# Side-chain swaps in a minibinder against a Flexibacter DUF4154 protein

A lone tryptophan stands on a strand beside a row of helix-borne phenylalanines, tyrosines and leucines, with charged residues around the rim. This site belongs to the DUF4154 domain-containing protein of Flexibacter flexilis DSM 6793, and the sequence shown may be a single domain of it.

Target: MKKHLQIIFTIILFSFNSYAQNSDHKFHSVFIMNFIKYIQWPNVNSDFVIGVLGNADIVEELERSVANKNVSGQKIIVKTFDKVSDIDNCQVLYIPQGKSKLLADVITKVSGKNTLIITEKSGLADKGSGINFVLKDGRWKFELNKDATEKAGLKVSSDLLRLAILI

Starting binder: MEEAVKEVLELLKNSKSDEERSAIIMSWLRENAKKKGLDAYDQLDVALAAAEATGMETASISDDFFEYLIEAGKQ

Co-folded model of the target and the binder:
Amino acid sequence: MKKHLQIIFTIILFSFNSYAQNSDHKFHSVFIMNFIKYIQWPNVNSDFVIGVLGNADIVEELERSVANKNVSGQKIIVKTFDKVSDIDNCQVLYIPQGKSKLLADVITKVSGKNTLIITEKSGLADKGSGINFVLKDGRWKFELNKDATEKAGLKVSSDLLRLAILI
Amino acid sequence: MEEAVKEVLELLKNSKSDEERSAIIMSWLRENAKKKGLDAYDQLDVALAAAEATGMETASISDDFFEYLIEAGKQ
């Protein structure tokens, strides 16, 4: 009995470790896909582009997510940009945690465009990211900087605002 | 949270499609979330854990579940 309990406990722990790593990407992917649904972009005349700065593990999850969805008849595509100077037209720009120091450069690069900047490091919503994922009390949540989203020309639904930590 | 995921997985063991699994997850959340004290984010964690454990695609749960999360956040 003791060995069976240890084996079951070990299996559960391994499952949680695998789940915890993958669930961060699934959480972020679910929310990113629904930000697209609950935020209105003006003047989108072509493919809806989710940009990712650098190579990030979330890219594979995002690509799977967009393959199964269209939003209002628009094809959603994922593009990676190796560096800030490579960023071109995109409606969403995701900055992975390891690229967080580039936020100010990204804000400058997309200034005057309808780009939602999404980050995942404490304090970045206050520094001008439109949406920032935070781990709070052991759970993922998101902060929303309403001023930043308005400056980007985006209209955020009241439903999404109620879920957000408003900055 | 681990116990909630175990309950959902037991209900999913004979499921045949991601559509059926999504419906089962949503039904379980509707019936159990309040009495188990699960807030909106707890409910998302349960759904994502169940989806991962059964190999569901994120898109299979994304729209319906987010609408549920929106409604739960109003309360």

The 75-residue binder initially meets the site with its third and fourth helices. Every structure and binding effect described here is computed, not measured. Each candidate is made from the best design so far and compared with it.

## Candidate 1: A49M and T58W

The binder's Ala49, in helix 3, makes a backbone hydrogen bond to the target's Tyr19, while Thr58, in helix 4, hydrogen-bonds to target Lys26 and Glu61. Together the swaps are expected to make little difference, and neither is kept.

Met49 lies against target Phe16 and Tyr19, and Trp58 against Lys26. The old hydrogen bonds disappear, as does one from binder Ser62 to target Asn34, so added nonpolar contact may simply offset lost polar contact.

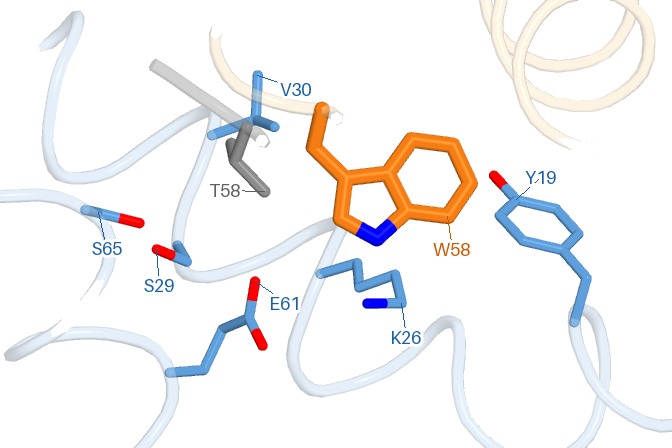
T58W near target Lys26 and Glu61, with the old side chain in gray, the new one in orange and target residues in blue. Each close-up shows one of several predicted models, with close polar atoms joined by dashes; some don't hold up in repeat predictions, and the text doesn't count them.

## Candidate 2: D42Q and D45I

Both aspartates sit in helix 3 near the target's Arg139: Asp42 forms a salt bridge with it, and Asp45 only grazes it. The pair is expected to help, and both swaps carry forward.

Gln42 gives up the salt bridge, but Ile45 rests against target Ser23, and binder Asp39 now lies along Arg139. A nonpolar side chain may suit the face of the target helix better than a carboxylate does, although the two swaps cannot be separated here.

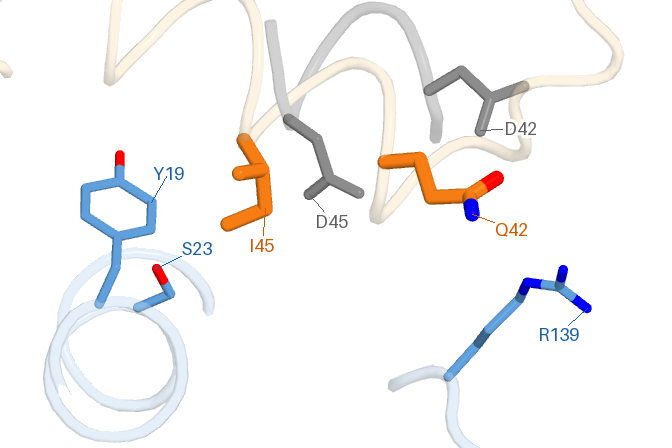
D45I and D42Q with target Tyr19, Ser23 and Arg139.

## Candidate 3: F66M

Phe66, in helix 4, nestles among the target's Phe31, Asn34, Tyr38, Leu160 and Leu163. Methionine here is expected to hurt badly and is dropped.

The binder no longer has a reliable placement on the target. Methionine is also hydrophobic, so the pocket probably needs the broad, rigid shape of the ring.

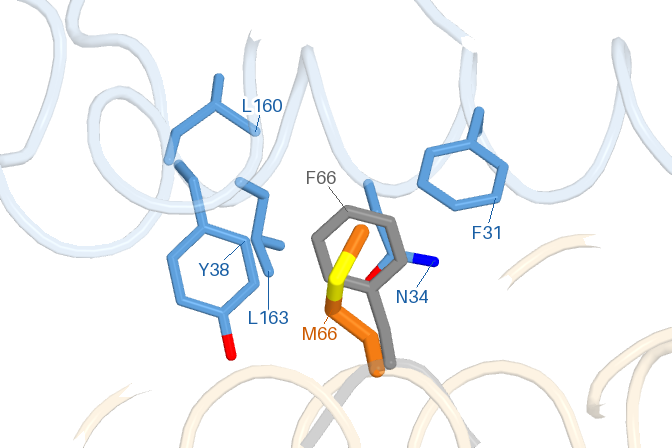
F66M among target Phe31, Asn34, Tyr38, Leu160 and Leu163.

## Candidate 4: Y41K and L44V

In helix 3, Tyr41 now hydrogen-bonds to the target's Asp24 and touches Phe27 and Trp140, while Leu44 contacts target Phe27 and Val30. These swaps are expected to help, and both join the best design so far.

Lys41 keeps the aromatic neighbors, forms a salt bridge with Asp24 and hydrogen-bonds to target Ser23. Val44 retains the leucine's partners, and binder Asp39 trades a salt bridge with Arg139 for a hydrogen bond to the Trp140 backbone. Lysine plausibly fits because its carbon chain can lie along the rings while its charge reaches the acid, but valine may share the credit.

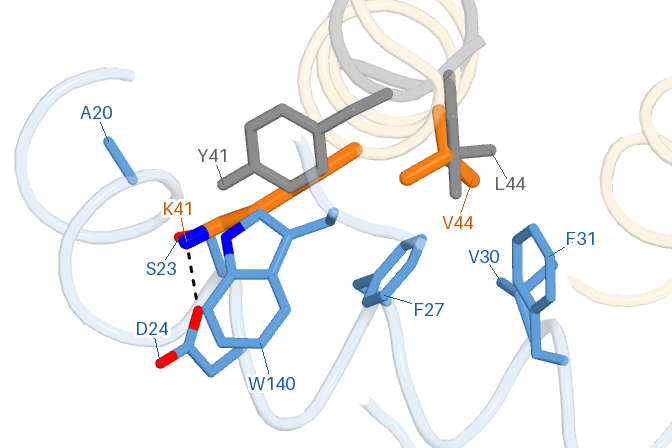
Y41K and L44V with target Ser23, Asp24, Phe27, Val30 and Trp140.

## Candidate 5: A59D and G73A

Both positions belong to helix 4. Ala59 just brushes the target's Lys69, and Gly73 is equally marginal against Arg162 and Leu163. The combination is expected to help and is retained.

Asp59 makes fuller contact with Lys69, putting a negative charge beside a positive one. Ala73 stays peripheral, though alanine generally steadies a helix better than glycine. Either could contribute. Meanwhile, binder Asp63 takes over from Glu67 in the salt bridge to target Lys37.

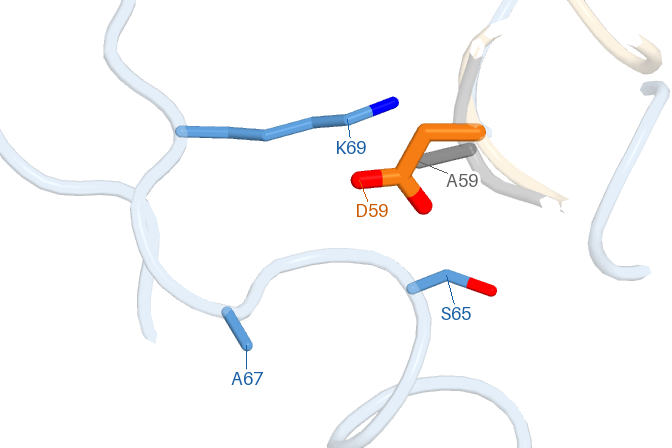
A59D near target Ser65, Ala67 and Lys69.

## Candidate 6: L48V and D63W

Leu48, in helix 3, leans on the target's Tyr19 and Lys26, and Asp63, in helix 4, pairs with Lys37. Swapping both is expected to hurt severely, so neither is kept.

No dependable complex emerges. Valine shortens a nonpolar contact, and tryptophan replaces a complementary charge with bulk; either could be responsible.

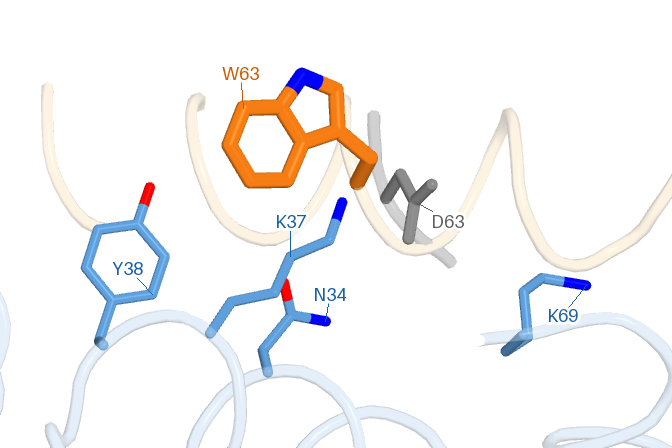
D63W with target Asn34, Lys37, Tyr38 and Lys69.

## Candidate 7: D59L

The binder's Asp59 lies against the target's Lys69. Leucine is expected to hurt a great deal, and the aspartate stays.

The binding position becomes uncertain. Alanine was tolerated here earlier, so lost charge may be only part of the cause: a larger greasy group probably sits poorly by this lysine.

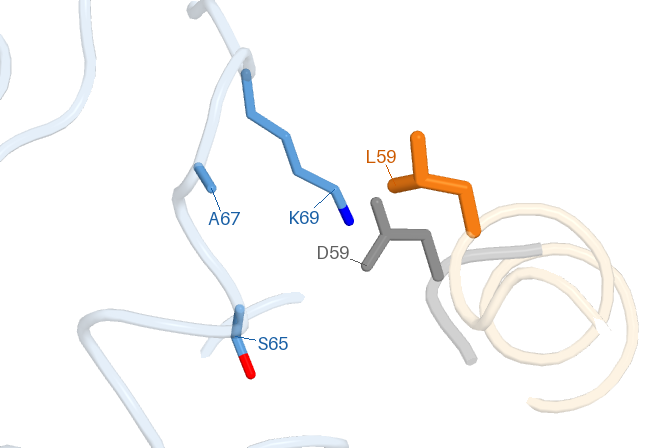
D59L laid onto the earlier design's pose, near target Ser65, Ala67 and Lys69.

## Candidate 8: I70M

Ile70, one helical turn beyond Phe66, touches the target's Tyr38 and Asp159. This swap is expected to hurt substantially and is discarded.

Met70 keeps both partners and also reaches target Leu163, so its own contacts do not explain the result. Farther away, binder Leu38 and Asp39 lose their hydrogen bonds to target Arg139 and Trp140, which may reflect a shift in how the binder sits.

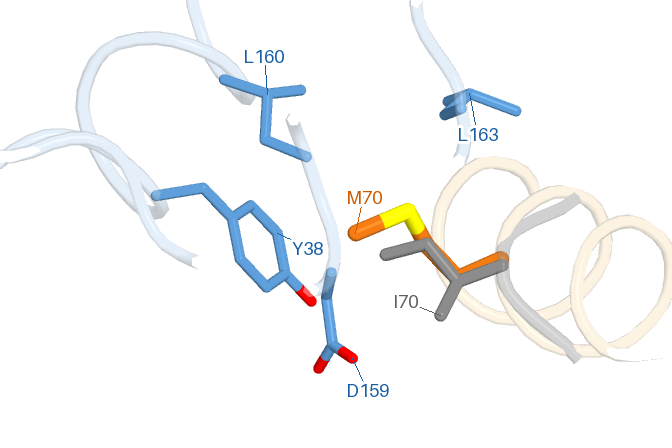
I70M with target Tyr38, Asp159, Leu160 and Leu163.

## Candidate 9: K41R and A49S

Lys41 bonds to the target's Ser23 and Asp24 while lying along Phe27 and Trp140. Farther down helix 3, Ala49 contacts target Phe16 and Tyr19. The pair is expected to hurt sharply and is set aside.

The model cannot place this binder with confidence. Arginine preserves the charge but has a wider tip, and serine brings a hydroxyl to an aromatic patch. The cost cannot be assigned to either alone.

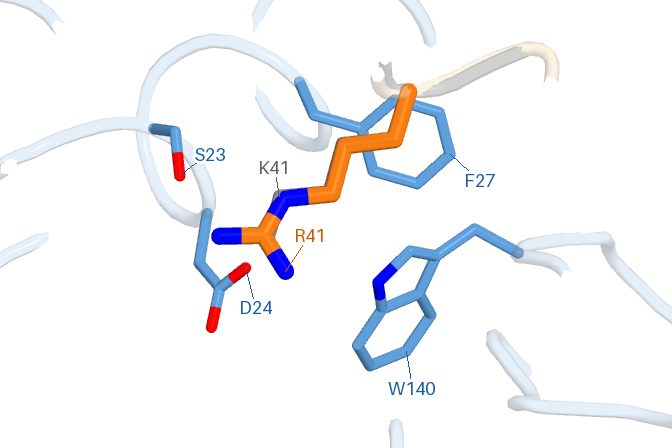
K41R laid onto the earlier design's pose, with target Ser23, Asp24, Phe27 and Trp140.

## Candidate 10: F66Y and K74Q

Phe66 fills the pocket by the target's Phe31 and Tyr38. Lys74, at the end of helix 4, forms a salt bridge with target Asp159 but also lies against the like-charged Arg162. Changing both is expected to hurt heavily, and the originals remain.

There is no trustworthy pose to inspect. A hydroxyl may crowd the largely nonpolar pocket, consistent with the shape sensitivity that methionine suggested, but glutamine also removes a salt bridge.

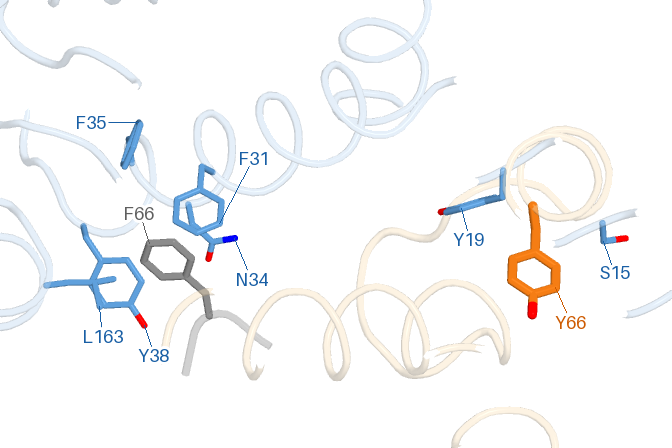
F66Y laid onto the earlier design's pose, with target Phe31, Asn34, Phe35, Tyr38 and Leu163.

## Candidate 11: I45R

The binder's Ile45 sits against the target's Tyr19 and Ser23. Arginine is expected to hurt considerably and is not adopted.

The complex loses its defined arrangement. A long, charged side chain is probably a poor substitute for compact hydrocarbon here, particularly with target Lys26 nearby.

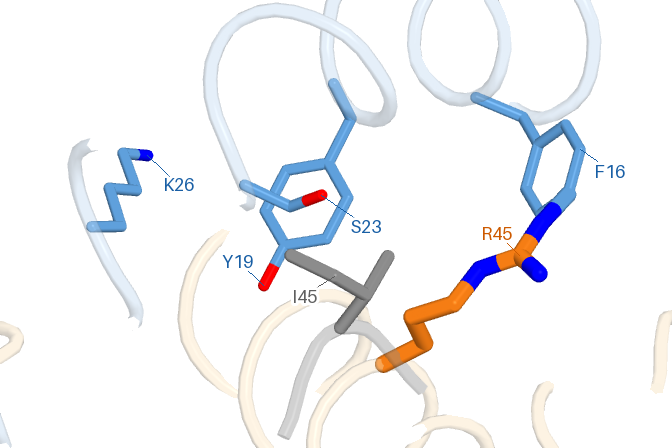
I45R with target Phe16, Tyr19, Ser23 and Lys26.

## Candidate 12: A73I

Ala73, late in helix 4, only skims the target's Arg162 and Leu163. The swap is expected to hurt greatly, so alanine stays.

Ile73 finds no consistent partner on the target. Binder Ile45 also loses target Tyr19, and binder Leu38 loses its backbone bond to Arg139. Since glycine and alanine are both accommodated, the branched bulk may disturb the helix or its seating.

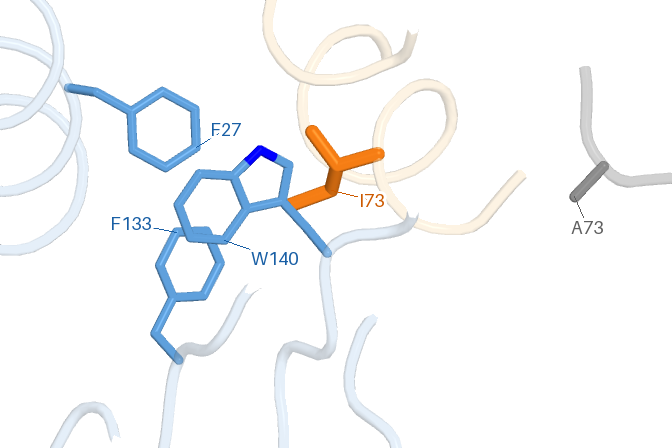
A73I with the old binder laid onto the new pose, shown with target Phe27, Phe133 and Trp140.

## Candidate 13: I45D and S62A

Ile45 contacts the target's Tyr19 and Ser23, and Ser62, in helix 4, touches Val30. Returning position 45 to aspartate while trimming the serine is expected to hurt badly, and both swaps are dropped.

No convincing pose results. The reversal agrees with a nonpolar preference at 45, but the starting design did dock with aspartate there, so the lost serine hydroxyl or the intervening swaps may also matter.

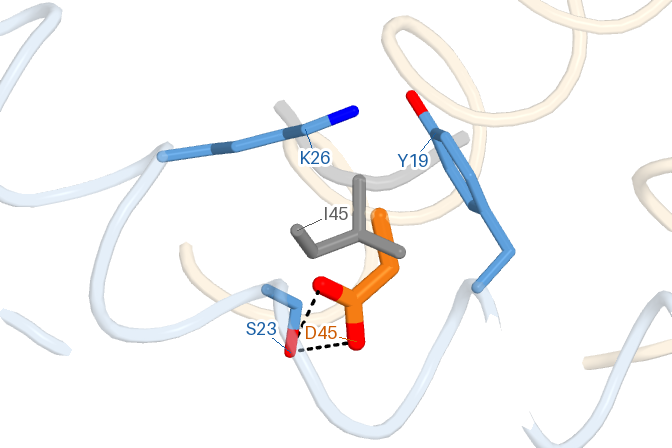
I45D with target Tyr19, Ser23 and Lys26.

## Candidate 14: D63Y and K74A

These helix 4 residues each hold a salt bridge, Asp63 to the target's Lys37 and Lys74 to its Asp159. Lys74 also adjoins target Arg162. The swaps are expected to hurt by a wide margin and go no further.

The binder's placement is again unresolved. Removing both charge pairs is a plausible cause, though neither position is ever changed alone.

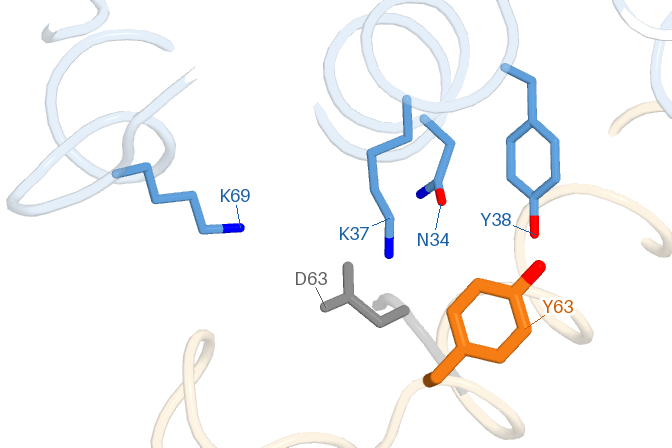
D63Y laid onto the earlier design's pose, with target Asn34, Lys37, Tyr38 and Lys69.

## Candidate 15: A40M

Ala40, near the start of helix 3, makes only glancing contact with the target's Phe27, Phe31 and Trp140. Methionine is expected to help greatly, and this becomes the best design so far.

Met40 extends to target Phe31, Phe142 and Leu163, while binder Asp39 settles against Trp140. The flexible, nonpolar chain probably fills a hydrophobic hollow that alanine left open. The predicted gain comes despite the loss of the salt bridge from binder Asp63 to target Lys37.

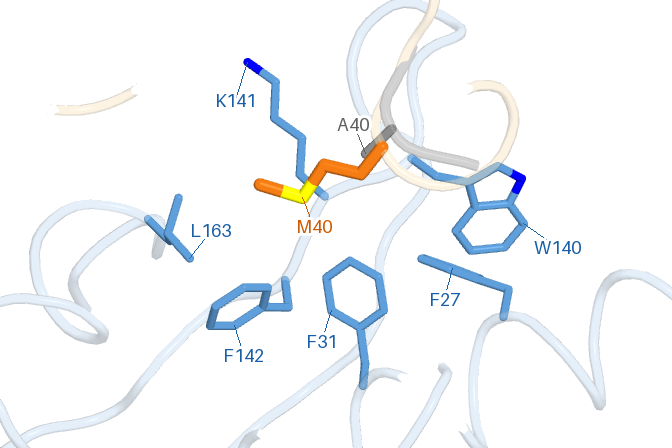
A40M among target Phe27, Phe31, Trp140, Phe142 and Leu163.

## Candidate 16: K41R and L69E

Lys41 spans the target's Ser23, Asp24, Phe27 and Trp140, and the binder's Leu69, in helix 4, rests on target Phe31 and Leu163. Together the swaps are expected to hurt severely, and neither is carried forward.

Arg41 preserves the hydrogen bond, salt bridge and aromatic contacts. Glu69, however, loses Phe31, while binder Met40 leaves target Phe142 and Ile70 leaves Leu163. A carboxylate inside this hydrophobic cluster is the likelier cause, but arginine also appears in candidate 9 and cannot be cleared.

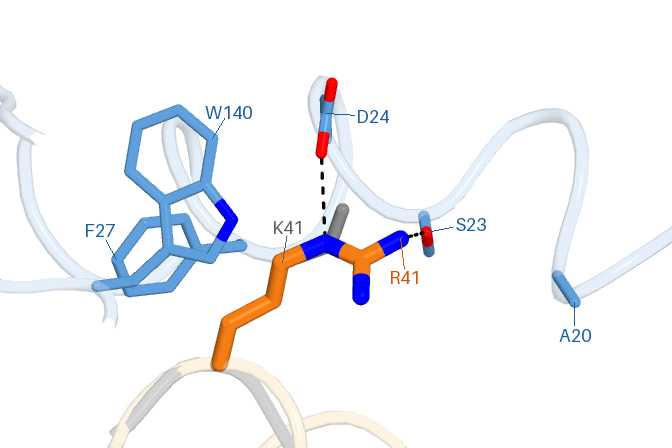
K41R with target Ser23, Asp24, Phe27 and Trp140.

## Candidate 17: K6R and A49I

Lys6, in helix 1, touches the target's Phe9, and Ala49 meets Phe16 and Tyr19. The pair is expected to leave binding essentially unchanged and is not kept.

Arg6 makes only faint contact with Phe9, and Ile49 has the same partners as alanine. As with methionine earlier, extra bulk at 49 seems tolerated without an evident benefit.

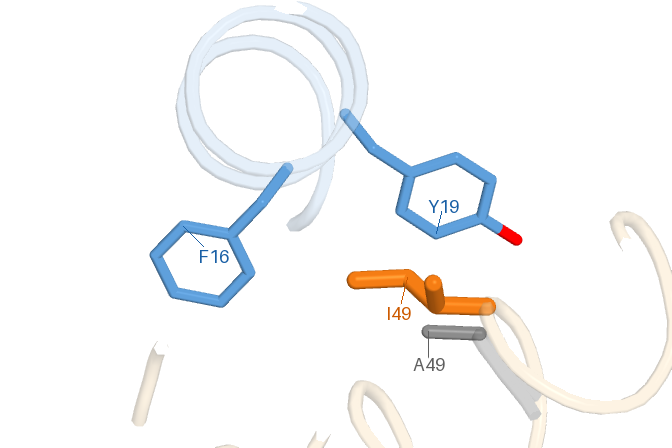
A49I against target Phe16 and Tyr19.

## The final design

The best design overall is candidate 15, which carries A40M, Y41K, D42Q, L44V, D45I, A59D and G73A. It is predicted to bind far better than the start, with a confidently modelled interface.

Final binder: MEEAVKEVLELLKNSKSDEERSAIIMSWLRENAKKKGLDMKQQVIVALAAAEATGMETDSISDDFFEYLIEAAKQ

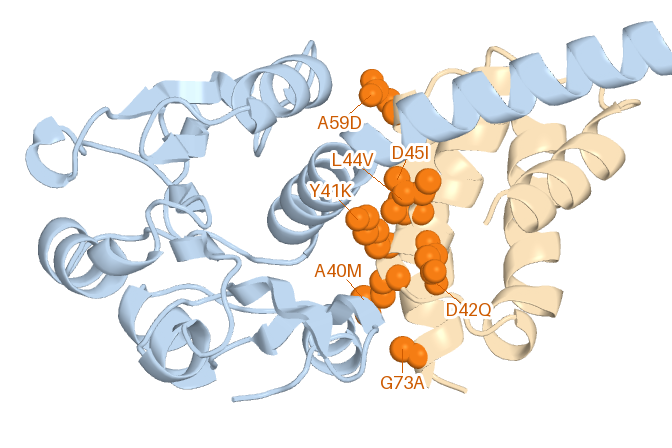
The final complex, with the target in pale blue, the binder in pale orange and side chains that differ from the start as orange spheres.

## What this target wants from a binder

The predictions favor a well-filled hydrophobic center around the target's Phe31 and Leu163. Single swaps support methionine at binder position 40, reaching toward target Phe142, along with phenylalanine at 66 and isoleucine at 70. Binder Leu69 completes the cluster. Along the target helix bearing Tyr19, Ser23 and Phe27, the models favor nonpolar residues at binder positions 44, 45 and 48, while 49 accepts several nonpolar sizes.

At the rim, they favor complementary charges: binder Lys41 beside target Asp24, and binder Asp59 forming a salt bridge with target Lys69. Binder Asp39 holds the Trp140 backbone. Asp63 and Lys74 seem worth keeping in the binder, although that evidence comes from paired swaps and neither retains its salt bridge in the final model.

The predictions argue against charge at binder position 45 and probably at 69, a large greasy group at 59, and bulk at 73. They also warn against treating hydrophobic side chains as interchangeable: methionine is expected to help greatly at 40, yet to hurt badly at 66 and 70.